The starting design was an antibody Fv modelled against pyridoxamine 5'-phosphate oxidase from Gammaproteobacteria, where it sat across a lysine-rich helix and reached a neighbouring strand and loop. All structures and outcomes were computed, and none was measured. Residues are numbered sequentially along each chain, not by an antibody scheme.

Target sequence: MPKRMSISERESFLSEVQVGIVGIDEKKRSPRIVPLWYSFDPNIGITIIVKESSKKLKLLKLAMRFSICVQKATLPYKHVSVQGPIVDIRPCDDLIDLSKMVYRYMGDVAGTEYLNERSPEKSVVLVMKPEKWITADYT

Starting design: VH: QVQLVQSGAEVKKPGASVKVSCKASGYTFTIYGMNWVRQAPGQGLEWMGNIDPSSGTANYNEKFKNRVTMTRDTSTSTVYMELSSLRSEDTAVYYCARSADKIFEYWGQGTLVTVSS VL: DIVMTQSPDSLAVSLGERATINCKSSQSLLDSELGDNAVTWYQQKPGQPPKLLIYWADRQFSGVPDRFSGSGSGTDFTLTISSLQAEDVAVYYCQNSLKPPYTFGGGTKVEIK

Here is the predicted structure of the unmutated complex.
Amino acid sequence: MPKRMSISERESFLSEVQVGIVGIDEKKRSPRIVPLWYSFDPNIGITIIVKESSKKLKLLKLAMRFSICVQKATLPYKHVSVQGPIVDIRPCDDLIDLSKMVYRYMGDVAGTEYLNERSPEKSVVLVMKPEKWITADYT
Amino acid sequence: QVQLVQSGAEVKKPGASVKVSCKASGYTFTIYGMNWVRQAPGQGLEWMGNIDPSSGTANYNEKFKNRVTMTRDTSTSTVYMELSSLRSEDTAVYYCARSADKIFEYWGQGTLVTVSS
Amino acid sequence: DIVMTQSPDSLAVSLGERATINCKSSQSLLDSELGDNAVTWYQQKPGQPPKLLIYWADRQFSGVPDRFSGSGSGTDFTLTISSLQAEDVAVYYCQNSLKPPYTFGGGTKVEIK
Repeated sequence: MPKRMSISERESFLSEVQVGIVGIDEKKRSPRIVPLWYSFDPNIGITIIVKESSKKLKLLKLAMRFSICVQKATLPYKHVSVQGPIVDIRPCDDLIDLSKMVYRYMGDVAGTEYLNERSPEKSVVLVMKPEKWITADYT
Repeated sequence: QVQLVQSGAEVKKPGASVKVSCKASGYTFTIYGMNWVRQAPGQGLEWMGNIDPSSGTANYNEKFKNRVTMTRDTSTSTVYMELSSLRSEDTAVYYCARSADKIFEYWGQGTLVTVSS
Repeated sequence: DIVMTQSPDSLAVSLGERATINCKSSQSLLDSELGDNAVTWYQQKPGQPPKLLIYWADRQFSGVPDRFSGSGSGTDFTLTISSLQAEDVAVYYCQNSLKPPYTFGGGTKVEIK
């Protein structure tokens, strides 16, 4: 039987670098499920960055909430699911917001190369305030 | 709470201009488009144009292109629609409506503009 | 310009019965990049602004009762009220959300029979 995580355990798990699987409500259809980079800060919430022109942003603006599931893909398995309302939508600052996310997932060398090679495109930062948690630790 | 609060009713003579304001609150003003839609008494809805509040770029329905100007003030989170060379057939309720990708989710209360000689 | 033609102009339906409103566009409203039909439906009661009901032909906006549903594709679209309530007496509009000008249908007035 898996254990439920304590507050400190689930927050520590979300701070690890894993890809988040984001679920976005599409009323009258199955939710859209997409892998995204995210960041977590217990005083801020869950932060994601999406392209301004994307269907993801259109859906997020209309739903104003999302779910995210983060898992450890190797034994022993763990997962954290969390959902809540979007409390902030703002333009992405490439030097502050995007670069932090890129360096979190790619590190300094690959991240710098990625940022130098990408085509400029407007992005949007969305922040979700965690409301409901589902956790499992199979340790 | 998203709110769009419009300026009050106006009575104008033919040939004059009117400028209607729409003050937004409860969200990040620059992230959503703003549209203007009018409705003559007992009639349907007519899209007049929109403005991107971040850039100030406006797109107008060709029917109004030479008479309408849409502007915004990001410091007050307010959009404006000015209609010039007014005619009696411009008598209508004018609505602002916020859009998420061409979907008008929230509307102002409407501003009645009456054009009479 | 895309012309949106609604039918009927008015409709009387008994409480608890189904109301069906049709909307036909002069061009296909399928947005091939979005993968959805760009049709929006609004409800308007006297003295009030329109309220969003349905977007992308069949997506229900937040807070809208489940009895409201949209369907259709291409040029033919339908708004259905599965069990009419007294508070559903209003004028209903479809709208082209594909490309400007974002034209509206002429409206359908729904009344209690």

The heavy-chain CDR-H1 loop lay against target strand residues I89, R90 and P91 and helix residue K61. CDR-H3 and the light-chain aromatics Y55 and W56 covered the target helix from K55 to L62. Light-chain D36, D58 and R59 formed a network of salt bridges with target E26, R29 and K55.

Round 1 tested heavy-chain I31A. The isoleucine had rested against target I89, R90 and P91, with its backbone hydrogen-bonded to K61. The variant was predicted to perform worse than the starting design and was dropped. Alanine kept the hydrogen bond but reached only I89 on the strand, and heavy-chain A100 lost touch with target K61. A methyl group was probably too small to cover this patch.

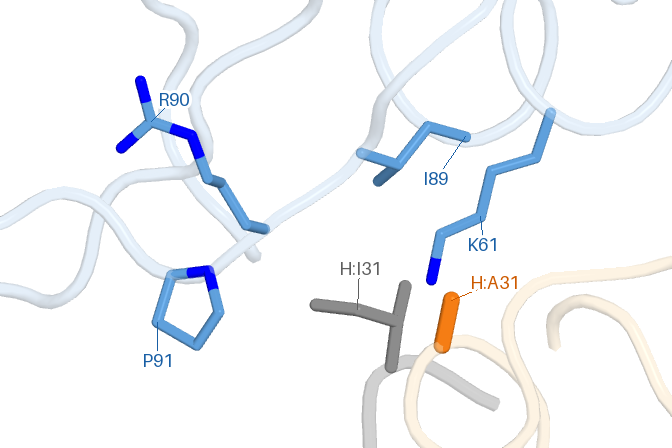
Heavy-chain I31A is shown with the old side chain in gray, the new one in orange, and target K61, I89, R90 and P91 in blue. Dashes in these pictures mark polar contacts in a single prediction; the text counts only contacts that most of the models share.

Round 2 combined heavy-chain T30V and I31L, replacing a threonine that grazed target P91 and the same strand-facing isoleucine. Adding the pair made little difference to predicted binding, and it was not kept. Valine still only grazed P91, while leucine retained the isoleucine's contacts and added target V124. Light-chain D36 also came near the like charge of target E26, which may have offset any gain.

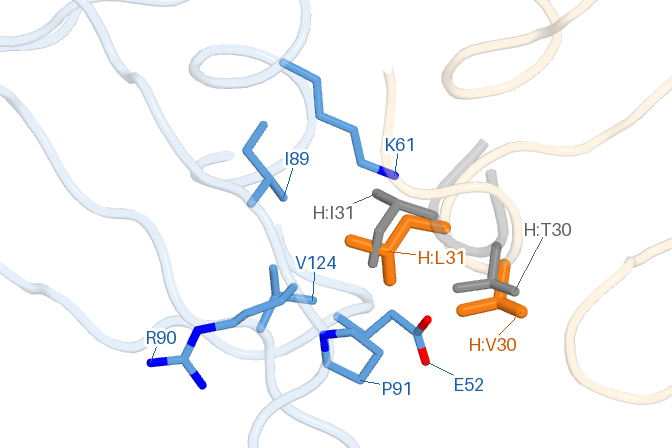
Heavy-chain T30V and I31L are shown with target K61, I89, R90, P91 and V124.

Round 3 introduced light-chain D36G at an aspartate that bridged target R29 and K55. The computed verdict was much worse binding, and the mutation was discarded. The variant could not be placed reliably on the target. Losing a carboxylate between basic residues was a likely cause, although glycine may also have loosened the loop.

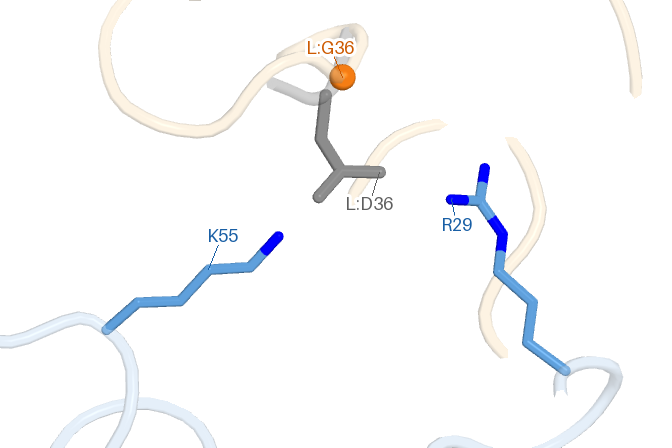
Light-chain D36G is overlaid on the earlier pose beside target R29 and K55.

Round 4 paired heavy-chain D101Q and E105L. The aspartate had lain against target K58 in a salt bridge, whereas the glutamate only brushed L62. In brief, the prediction was far worse, and neither mutation was kept. No dependable binding mode emerged. Removing acids near a basic helix plausibly weakened attraction, but their effects could not be separated.

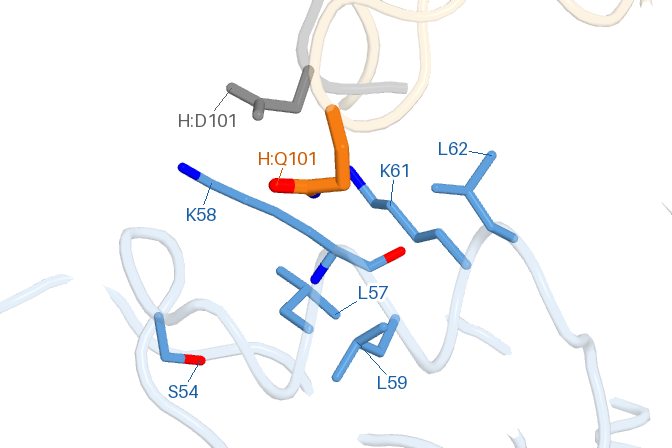
Heavy-chain D101Q is overlaid on the earlier pose near target K58, K61 and L62.

Round 5 tested light-chain R59Q. The arginine had paired with target E26 and leaned on R29, despite the nearby positive charges of R29 and K55. Once mutated, the binder was predicted to grip far more loosely, so the starting design remained the working design. The variant's placement was uncertain. Neutral glutamine cannot form the salt bridge to E26, which may have contributed.

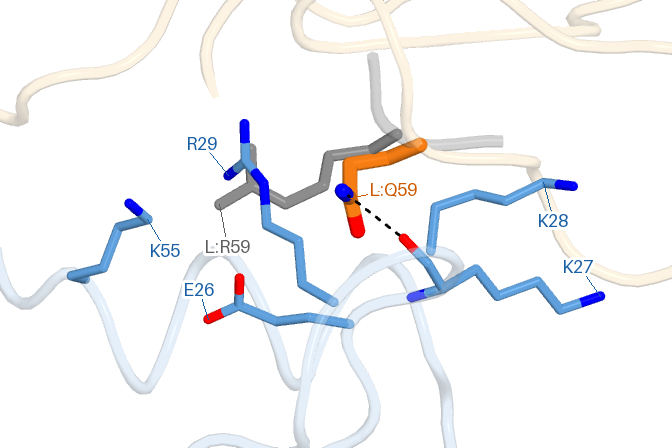
Light-chain R59Q is shown with target E26, K27, K28, R29 and K55.

Round 6 introduced heavy-chain I31M, again at the isoleucine covering target I89, R90 and P91. With it, the binder was expected to bind more tightly, and this became the working design. Methionine preserved those contacts and the backbone bond to target K61, and also reached V124. Its flexible, unbranched chain may have fitted the patch more closely, but leucine had touched the same residues in round 2, so contacts alone did not explain the gain.

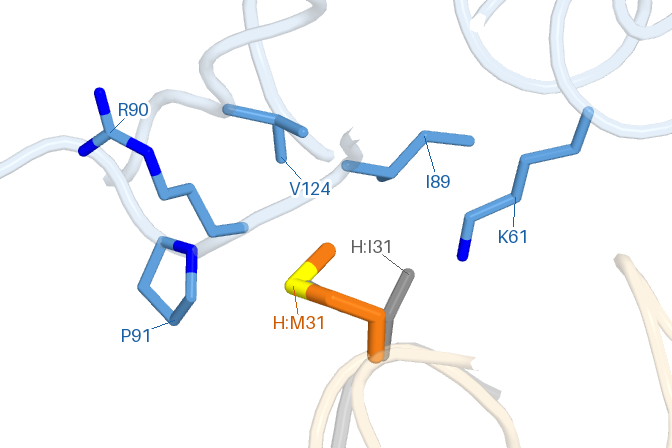
Heavy-chain I31M is shown with target K61, I89, R90, P91 and V124.

Round 7 tested light-chain R59G. In the working design, the arginine formed a salt bridge with target E26, hydrogen-bonded to the backbones of E26 and K27, and lay against K27 and R29. The variant performed worse in the prediction and was set aside. Glycine made no lasting target contact, again suggesting that arginine anchored this loop. The contacts did not explain why the penalty was milder than for glutamine, which had been tested before I31M.

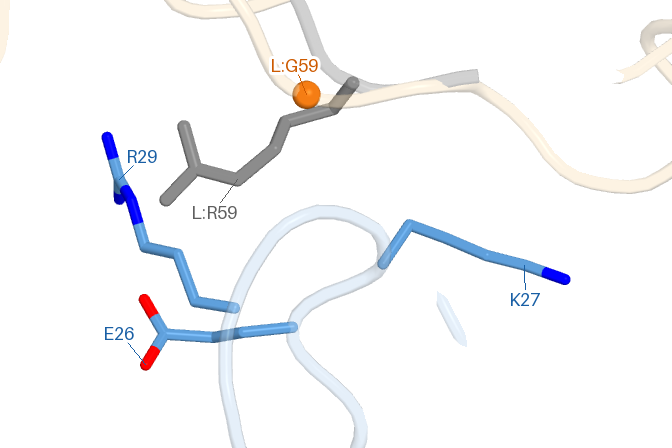
Light-chain R59G is shown with target E26, K27 and R29.

Round 8 combined heavy-chain I103Q with light-chain D58H. The isoleucine had touched target L62, and the aspartate had formed a salt bridge with R29. Adding these mutations was predicted to make binding much weaker, and both were dropped. The model gave no trustworthy pose. Either a polar group beside leucine or the missing negative charge could have been responsible.

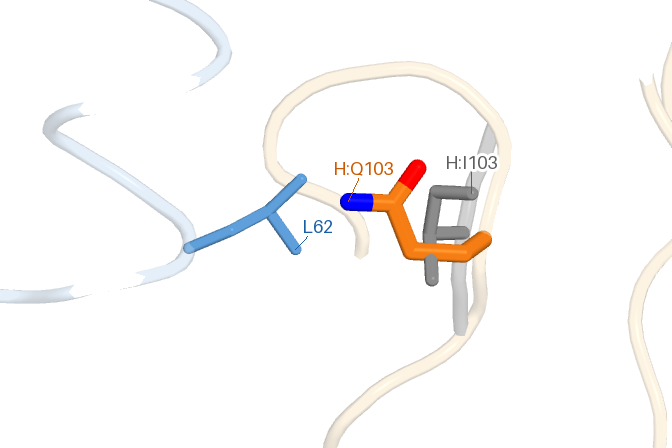
Heavy-chain I103Q is overlaid on the earlier pose beside target L62.

Round 9 paired heavy-chain M31L with light-chain D58N, changing the methionine on the target strand patch and the aspartate paired with target R29. The computed verdict was a large decline in binding, and the working design stood. Leucine kept the methionine's contacts, but asparagine lost the salt bridge and only skimmed target K28. Light-chain R59 also lost its bond to the target K27 backbone. The missing charge was a likely cause, though giving up methionine may have added to it.

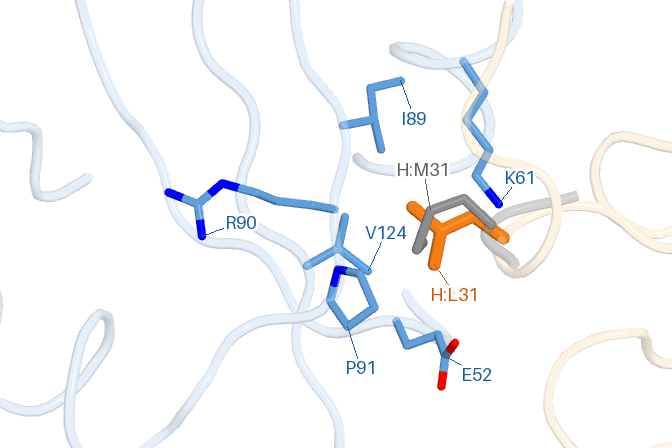
Heavy-chain M31L is shown with target K61, I89, R90, P91 and V124.

Round 10 introduced heavy-chain A100V at an alanine that, in the working design, touched only target K61. In a word, the predicted outcome was better, and the mutation was carried forward with I31M. Valine contacted target K58, K61 and L62. Its extra methyl groups probably filled space against the leucine and the hydrocarbon stems of the lysines, which offer nonpolar surface despite their charged tips.

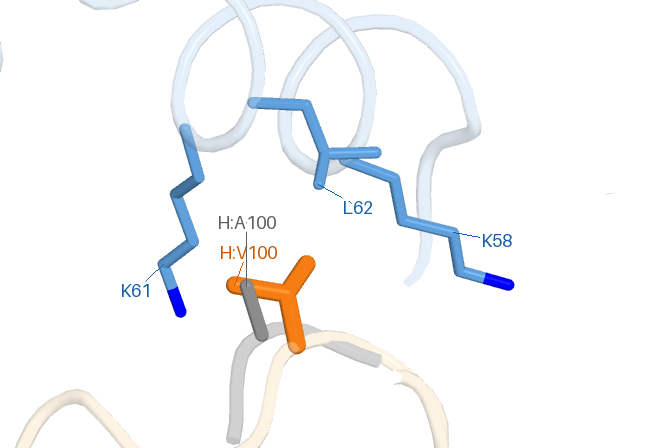
Heavy-chain A100V is shown with target K58, K61 and L62.

Round 11 combined heavy-chain D101G and light-chain D36G. The first aspartate had paired with target K58, and the second with R29 and K55. Once both were replaced, the binder was expected to hold the target far more loosely, and the pair was rejected. No reliable pose was found. D36G alone had been very costly in round 3, so this result said little about D101G.

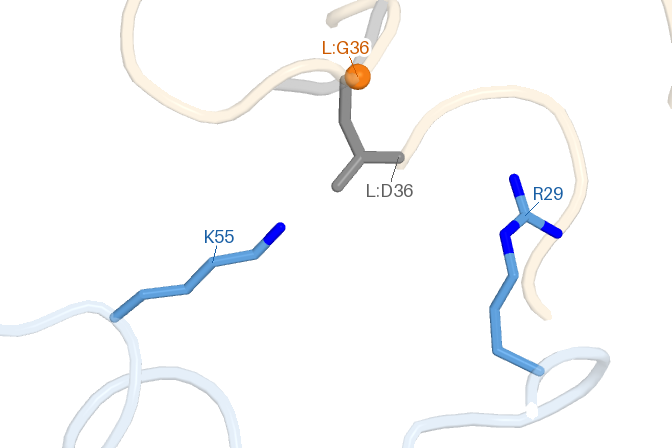
Light-chain D36G is overlaid on the earlier pose with target R29 and K55.

Round 12 tested heavy-chain M31F, where methionine had spanned target I89, R90, P91 and V124. With it, the binder was expected to bind much less tightly, and methionine was retained. Phenylalanine kept the backbone bond to target K61 but otherwise touched only I89. Heavy-chain T28 lost its bond to the target I89 backbone, heavy-chain I103 left target L62, and light-chain R59 no longer lay against target K27. The rigid ring probably fitted poorly and shifted the whole interface.

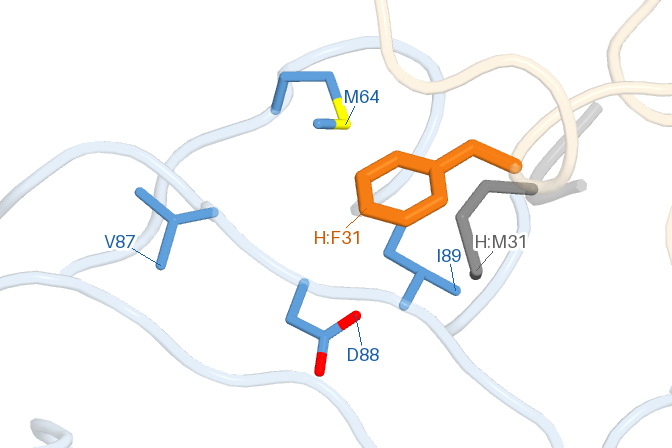
Heavy-chain M31F is shown near target M64, V87, D88 and I89, with the old binder laid onto the new pose.

Round 13 introduced heavy-chain Y32E at a tyrosine resting on target K61. The variant was predicted to perform far worse than the working design and was not kept. Glutamate stayed against K61 and even gained a salt bridge to it, while light-chain R59 lost its packing against target K27. The contacts did not readily explain so large a loss. Possibly the ion pair could not repay the cost of desolvating glutamate and removing the aromatic ring.

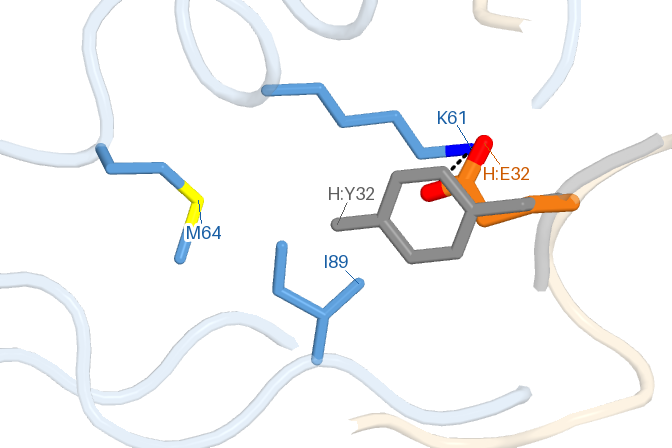
Heavy-chain Y32E is shown with target K61, M64 and I89.

Round 14 paired heavy-chain M31W with light-chain L34E. The methionine had covered the target strand patch, and the leucine had met target K55 through packing and a backbone hydrogen bond. Adding the pair weakened predicted binding greatly, and it was discarded. Tryptophan left target R90, P91 and V124 for M64, V87 and D88, and bonded to the I89 backbone. Glutamate bridged to target R32 but lost the backbone bond to K55. Heavy-chain T28, Y32 and I103 all lost contacts. The resemblance to round 12 suggested displacement by a bulky ring, though L34E could have contributed.

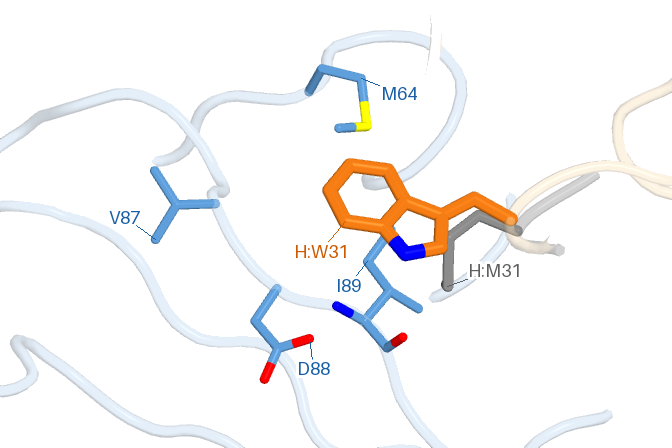
Heavy-chain M31W is shown near target M64, V87, D88 and I89, with the old binder laid onto the new pose.

Round 15 combined heavy-chain T30I and light-chain D36E. The threonine had made only glancing contact with target P91, and the aspartate had bridged R29 and K55. The computed verdict was improved binding, and both mutations joined the working design. Isoleucine settled against P91. Glutamate lay along K55 and kept that salt bridge, but lost the one to R29 and approached the like charge of target E26. Heavy-chain D101 also lost its salt bridge to target K58. Added packing may have outweighed these costs, but neither mutation could be credited alone.

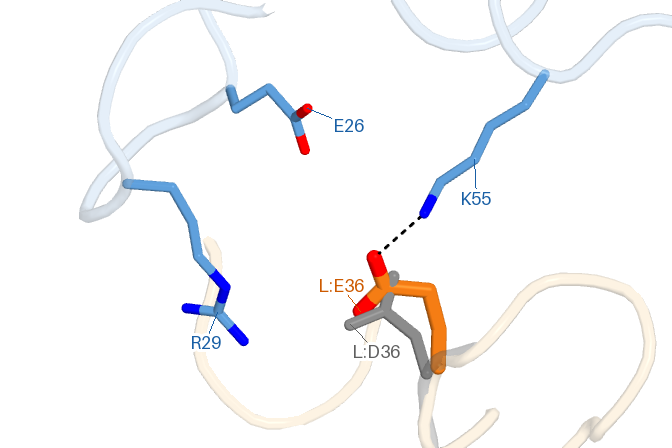
Light-chain D36E is shown with target E26, R29 and K55.

Round 16 tested light-chain Y55P and R59E. The framework tyrosine had touched target L62, and the arginine had held E26 while lying against K27 and R29. In short, predicted binding was far worse, and both were dropped. The variant had no well-defined placement. Glutamate may have repelled E26, and proline may have distorted the framework while removing an aromatic contact.

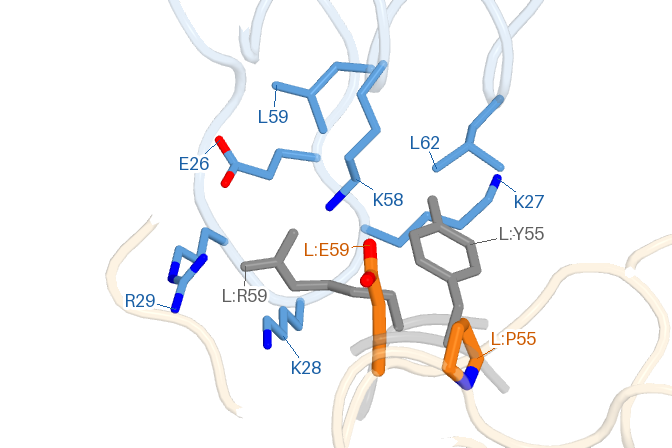
Light-chain Y55P and R59E are shown with target E26, K27, R29 and L62.

The best design was that of round 15, carrying heavy-chain T30I, I31M and A100V and light-chain D36E. Its interface was modelled with confidence, and its predicted binding was far better than that of the starting design.

Final design: VH: QVQLVQSGAEVKKPGASVKVSCKASGYTFIMYGMNWVRQAPGQGLEWMGNIDPSSGTANYNEKFKNRVTMTRDTSTSTVYMELSSLRSEDTAVYYCARSVDKIFEYWGQGTLVTVSS VL: DIVMTQSPDSLAVSLGERATINCKSSQSLLDSELGENAVTWYQQKPGQPPKLLIYWADRQFSGVPDRFSGSGSGTDFTLTISSLQAEDVAVYYCQNSLKPPYTFGGGTKVEIK

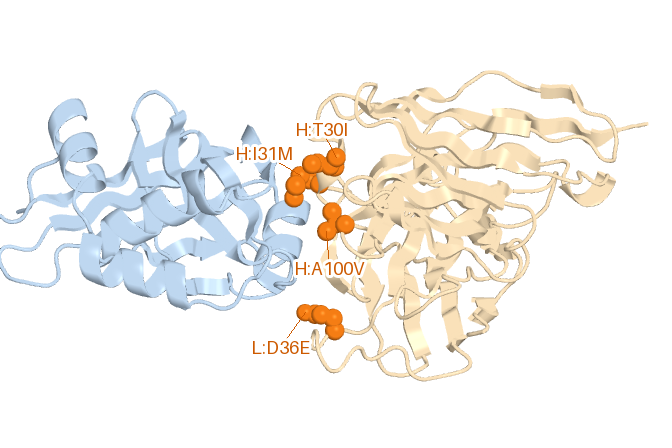
The final complex is shown with the target in pale blue, the binder in pale orange, and side chains that differ from the start as orange spheres.

Overall, the predictions favored medium-sized nonpolar side chains against the target strand and helix. These were methionine at heavy-chain 31 for target I89, R90, P91 and V124, and valine at heavy-chain 100 for target K58, K61 and L62. Isoleucine at heavy-chain 30 was favored jointly with light-chain E36. Tyrosine was preferred to glutamate at heavy-chain 32. Heavy-chain I103 and light-chain Y55 and W56 completed the cover of the helix, though none was tested alone.

At the charged edge, the predictions favored an acid at light-chain 36 for target K55, arginine at light-chain 59 for target E26 and, on evidence from paired mutations only, aspartate at light-chain 58 for target R29. They disfavored removing those charges, placing alanine or a large aromatic at heavy-chain 31, and trading the tyrosine against target K61 for a salt bridge.